Interviewer: The target is a DNA primase/polymerase bifunctional N-terminal domain-containing protein from Streptomyces.

Target sequence: MWQGSSASQWLASVSQDPPACRREWLLGLSGIVLLPAGRMWDVVIVPEPLGLRVAGVLEELPLLRPGPVLWDAQRCQVGFFVSPGTSARCRCTGVRCVGDGAWITAPAPQRRWGPLRWLISPDGSGTLNRSEVLADTLHRAAGRPVLALERDPRYC

Starting binder sequence: MAPIFEFDNADDLIQRLAEYVDEFSAFIVVRYNDKNSSDAERRRFERVAQRVLRAYQRRRRRRR

The two are predicted to dock like this:
Amino acid sequence: MWQGSSASQWLASVSQDPPACRREWLLGLSGIVLLPAGRMWDVVIVPEPLGLRVAGVLEELPLLRPGPVLWDAQRCQVGFFVSPGTSARCRCTGVRCVGDGAWITAPAPQRRWGPLRWLISPDGSGTLNRSEVLADTLHRAAGRPVLALERDPRYC
Amino acid sequence: MAPIFEFDNADDLIQRLAEYVDEFSAFIVVRYNDKNSSDAERRRFERVAQRVLRAYQRRRRRRR
Repeated sequence: MWQGSSASQWLASVSQDPPACRREWLLGLSGIVLLPAGRMWDVVIVPEPLGLRVAGVLEELPLLRPGPVLWDAQRCQVGFFVSPGTSARCRCTGVRCVGDGAWITAPAPQRRWGPLRWLISPDGSGTLNRSEVLADTLHRAAGRPVLALERDPRYC
Repeated sequence: MAPIFEFDNADDLIQRLAEYVDEFSAFIVVRYNDKNSSDAERRRFERVAQRVLRAYQRRRRRRR
């Protein structure tokens, strides 16, 4: 019970009005809020078939806890929440990495049903998908590189 | 992959949300024209867009 409150607090913390976000998730009919990317996380947006496969692989990794994964079934896209700054140091083919300037329409962290839902819910810990692990997993699942990361931060 | 919705600024997004009530997306990109105003514009965008989203969801539910 308390863990759901911690997840809501963490997810809403990027908003200018976190209590309003939590109220909308709890009491609002829409159950969604807009949250800005680029401050505490960036998002890698992946076509649905690839994204669903990769999310499944990430959940199976025995020594690594995955970060949040959001599924927009209406638009057939999956978003993987990664460390902030990933978008500045990546090159993408067939996927997109976004940070500052992007906004994520997010349901309550416990929403695992409906057309906009979490495949892997935020748990309140702040754990994110590791960008290097995600890039490797995407590469293996796609059979080609789709997300390349710069290793020298001076040139990100 | 379906295109990500991209907008030139927050006013453009707010205006077009009213036009595309059934095309809502989880991933929205907004380009800001002035770096100094980007935080203020983000706060305004978040406030106004939340109200638009709330109104949209109410209309959709009532039409059902």

Designer: Every structure and outcome here is computed, and none has been confirmed by experiment.

Interviewer: How does the first mutant, F27L+F45D+R47Q+A49S, fare?

Designer: It comes out far behind the starting design, with no reliable binding pose. Originally, binder F27 rests against target I45, Q77 and I104, and binder F45 against target W103, while R47 and A49 only graze the target. Replacing a ring beside tryptophan with charged aspartate could be costly, but the substitutions cannot be separated.

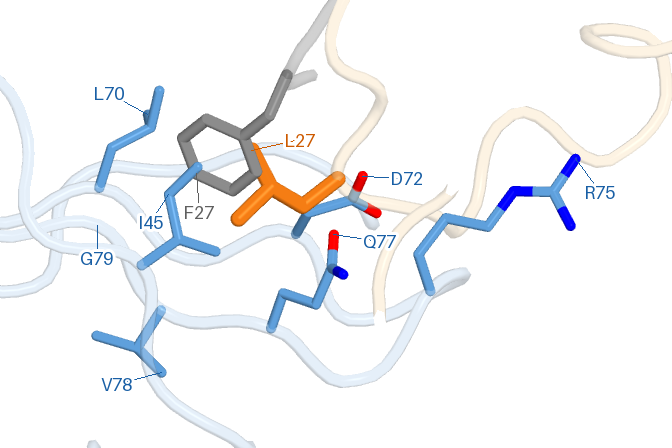
F27L overlaid on the earlier pose near target I45, L70 and D72, with the old side chain gray, the new one orange and target residues blue. Dashes in these pictures mark polar contacts in a single prediction; the description keeps to bonds found in a majority of the models.

Interviewer: What about P3L+Q50N?

Designer: It is far superior by the score and becomes the working design. Binder P3 hardly reached the target, whereas leucine lies against target R75. The shorter N50 gives up target V33 but keeps its hydrogen bond to the backbone of target L34. Binder Q57 also gains target G31 and I32. Either substitution could account for the gain.

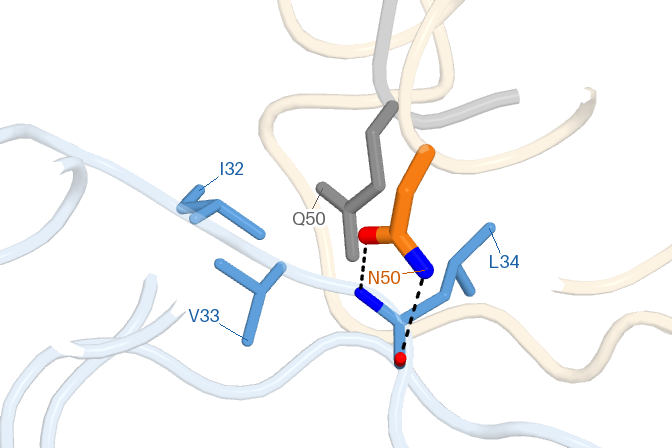
Q50N beside target I32, V33 and L34.

Interviewer: And F27L+Q57I?

Designer: That is inferior to the working design. In the binder's loop, leucine keeps target I45, D72 and I104 but loses L70, G79 and L116. Binder Q57 hydrogen-bonded to target E24 and the I32 backbone; isoleucine has no polar group to do that and makes no lasting contact, which may explain the drop.

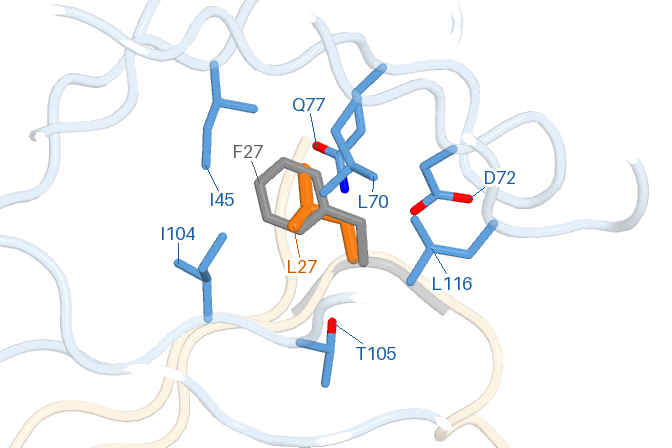
F27L among target I45, L70, D72 and I104.

Interviewer: What does R43N+E46W do?

Designer: It falls far behind, and the prediction cannot place it confidently. Both positions, on the binder's second helix, contacted target Q16. Binder E46 also touched target P36 and hydrogen-bonded to W103. A bulky tryptophan probably cannot reproduce that polar fit.

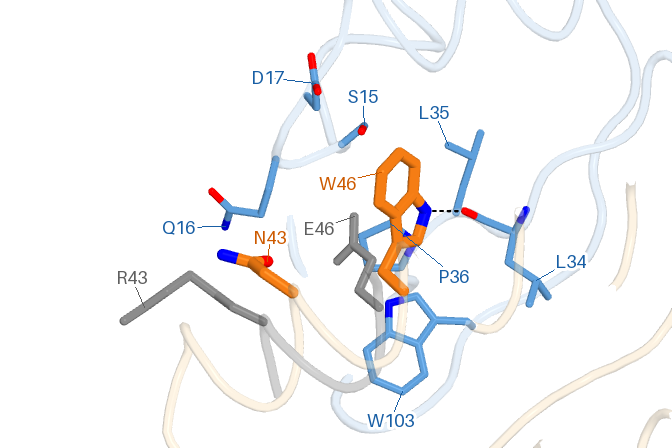
E46W and R43N near target Q16, P36 and W103.

Interviewer: Next is V30A+R31Y+R42D+R61G.

Designer: This mutant is far inferior, with no dependable pose. On the binder's second strand, V30 paired with the backbone of target W103 and R31 touched target A102. Binder R42 and R61 formed salt bridges with target D100 and E24, respectively. Neither replacement can keep its bridge, and D42 might repel D100.

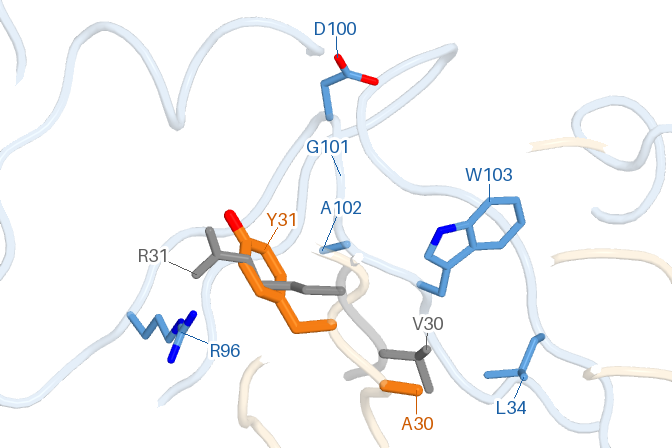
R31Y and V30A near target L34, A102 and W103.

Interviewer: How about R31N+N50F?

Designer: The prediction puts it far behind and leaves its position uncertain. Binder R31 lay against target A102, and N50 bonded to the backbone of target L34. Phenylalanine lacks the amide for that bond and needs more room, though R31N may also contribute.

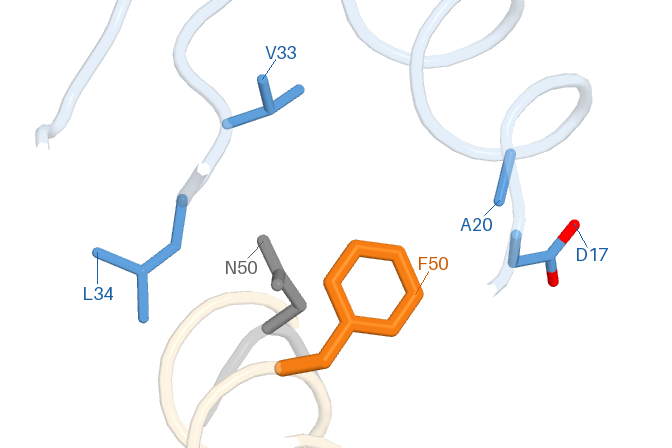
N50F near target A20, V33 and L34.

Interviewer: Where does F27L+I28V+Y32P+A49G land?

Designer: Ahead, so it is the new working design. Binder L27 touches fewer residues than phenylalanine but holds target I45, L70, D72 and I104, and V28 retains backbone pairing with target T105. P32 loses tyrosine's backbone bond to target G101, while G49, like alanine, just brushes target L34. These contacts don't explain the gain, but F27L is evidently tolerated in this company.

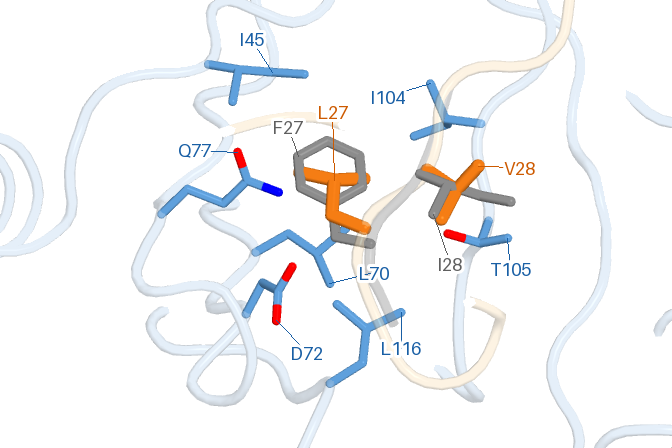
F27L and I28V beside target I45, D72, I104 and T105.

Interviewer: What happens with E23T+E46Y?

Designer: It is far inferior by the score, and no convincing pose emerges. In the working design, binder E23 forms a salt bridge with target R75, and binder E46 with target R39. Both replacements are neutral, so lost charge pairing is a plausible cause.

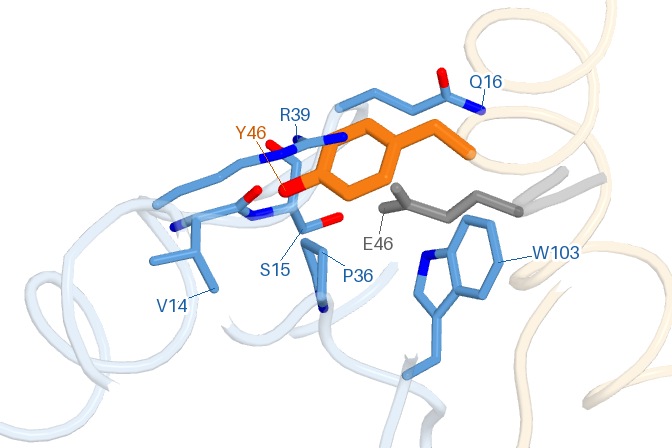
E46Y overlaid on the earlier pose near target Q16, R39 and W103.

Interviewer: And A2T+V29M?

Designer: That comes out far behind. Binder A2 touched target I45 and bonded through its backbone to Q77; threonine holds neither. M29 reaches beyond valine's partner, target V98, to R96 and A102, yet binder R58 loses its bridge to target E24. Extra contact in one place may not offset losses elsewhere.

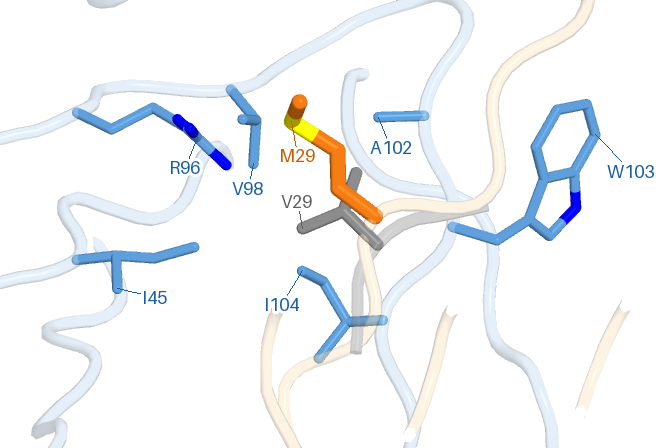
V29M near target R96, V98 and A102.

Interviewer: What of M1G+D11E?

Designer: It is superior, and both substitutions carry forward. Binder G1 keeps methionine's backbone bond to target R75, which needs no side chain. Neither residue at binder position 11 steadily touches the target. Any benefit seems indirect: binder S25, V28 and R61 gain contact with target P115, T105 and G28, respectively.

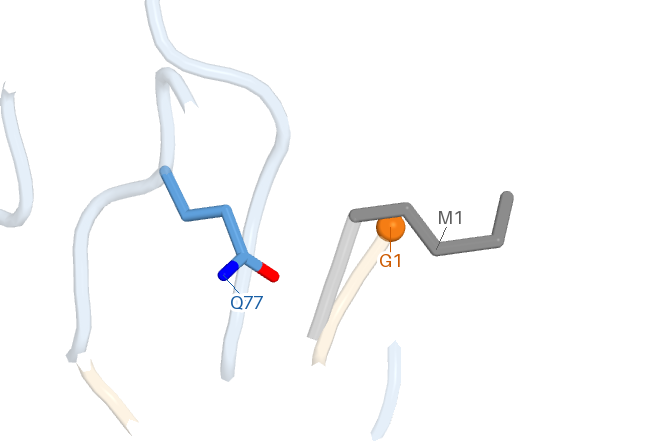
M1G near target Q77.

Interviewer: How does G1W+E46H compare?

Designer: It trails by a wide margin, without a trustworthy pose. Tryptophan adds bulk where binder G1 bonded to target R75. Histidine lacks the negative charge that binder E46 offered target R39, and may also disturb its bonds to Q16 and W103.

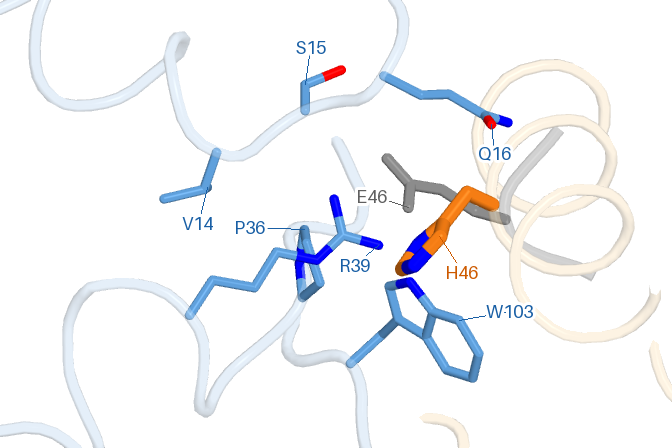
E46H overlaid on the earlier pose near target Q16, R39 and W103.

Interviewer: Then V28A+E46P?

Designer: Far inferior by the score. Binder A28 still pairs with the backbone of target T105 but loses valine's packing. P46 keeps only a contact with target W103, shedding glutamate's hydrogen bonds and salt bridge. Proline may also distort the binder's helix.

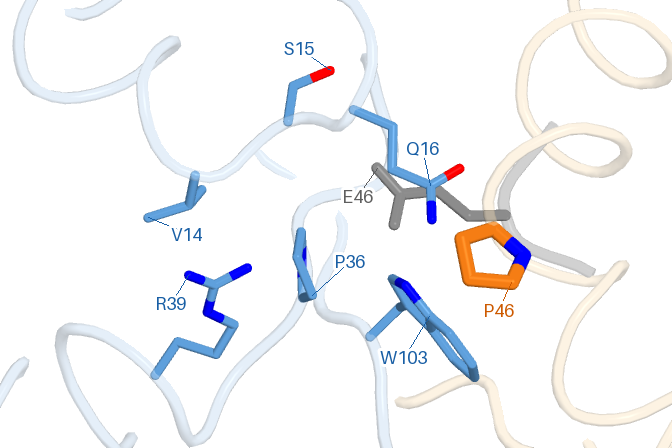
E46P near target Q16, R39 and W103.

Interviewer: What does A2L+A26G give?

Designer: It comes out ahead and takes over as the working design. Binder L2 gives up alanine's backbone bond but lies against target I45, Q77 and R96. G26 loses contact with target R75 while keeping its backbone bond to target T105. Leucine's longer nonpolar reach may help, as may glycine's flexibility in the loop.

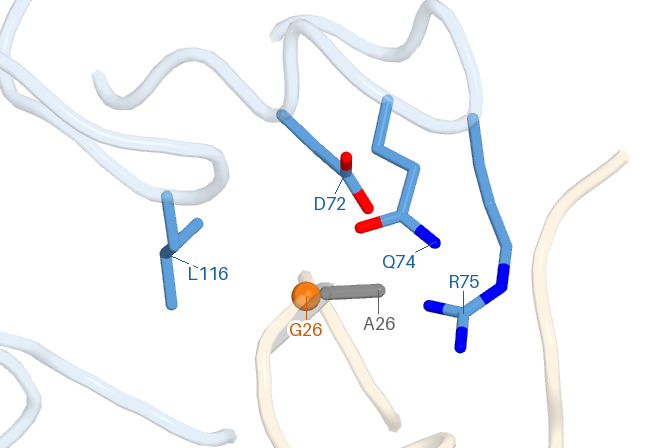
A26G near target D72, Q74 and R75.

Interviewer: And R31H+R42S+R43M+E46K?

Designer: It is far inferior, and its placement is unreliable. Binder R31 sat near the like charge of target R96, and R43 bonded through its backbone to target Q16. Serine cannot maintain binder R42's bridge to target D100, and K46 would bring positive charge toward target R39. Those charge changes probably outweigh any relief near R96.

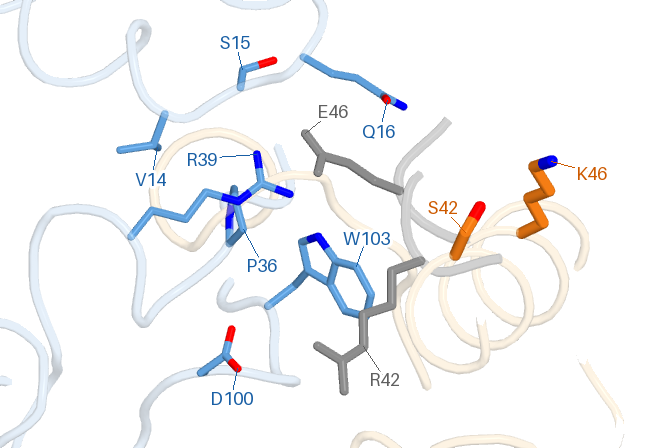
E46K and R42S overlaid on the earlier pose near target R39, D100 and W103.

Interviewer: How does G26S+V28P do?

Designer: It lands far behind, with no settled pose. Binder G26 and V28 both bonded to target T105 through their backbones. Proline has no backbone NH to donate, so it probably breaks the strand pairing; serine's share is unknown.

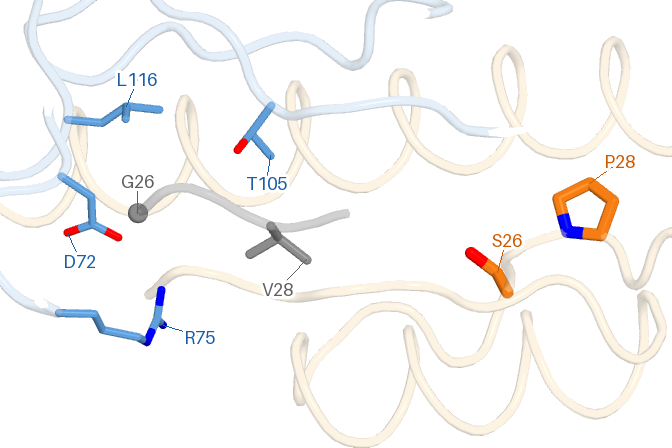
V28P and G26S overlaid on the earlier pose near target D72, R75 and T105.

Interviewer: What about I4V+V29S+R31Q+R54W?

Designer: That is far inferior by the score. Binder V4 gains firmer contact with target R96, Q31 keeps target A102, and W54 spreads from target E24 onto A20 and V33, also bonding to the I32 backbone. However, binder S29 barely reaches target V98, and Q57 loses packing against target I32. Polar serine may suit that nonpolar spot poorly.

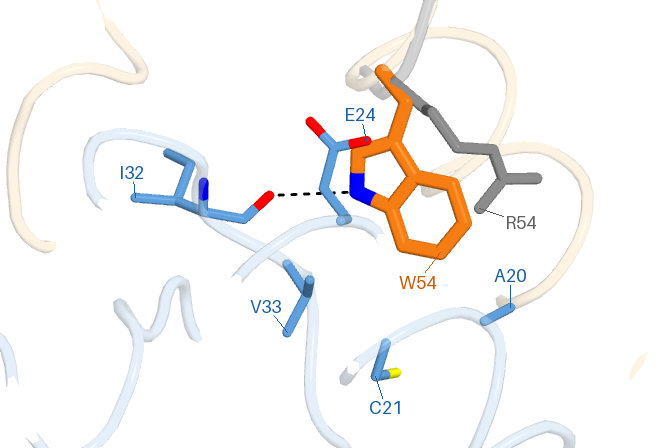
R54W near target A20, E24, I32 and V33.

Interviewer: Which design is best overall?

Designer: The working design, carrying M1G+A2L+P3L+D11E+A26G+F27L+I28V+Y32P+A49G+Q50N. It comes out far ahead of the start, with a confidently predicted interface.

Final sequence: GLLIFEFDNAEDLIQRLAEYVDEFSGLVVVRPNDKNSSDAERRRFERVGNRVLRAYQRRRRRRR

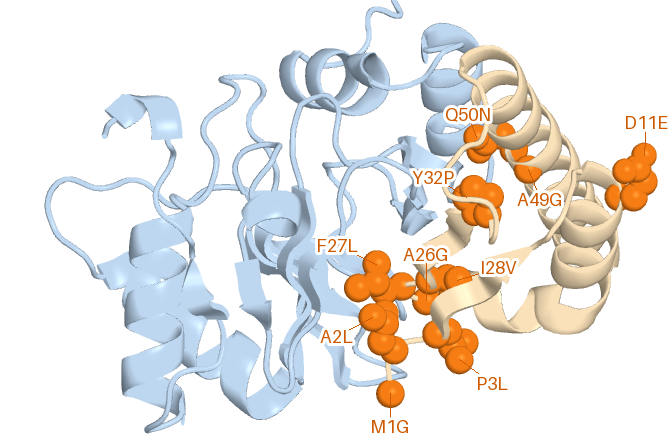
The final complex, with the target pale blue, the binder pale orange and side chains that differ from the start as orange spheres.

Interviewer: What does this target want from a binder?

Designer: The predictions favor a strand whose backbone, at binder V28 and V30, pairs with target T105 and W103. They favor nonpolar side chains around it: leucines at binder positions 2 and 27 against target I45, leucine at 3 against target R75, and valine at 29 against target V98.

Along the second helix, they favor F45 against target W103, L53 against target I32 and V33, and amides at 50 and 57 for the target backbone at L34 and I32. Charges should be complementary: binder E46 with target R39, E23 with target R75, R42 with target D100, and R58 and R61 with target E24.

They disfavor proline at binder position 28, an aromatic ring at 50 and, most consistently, replacing E46. Every mutant altering E46, R31 or V29 falls far behind, although each also carries other substitutions, so no single position's role is proven.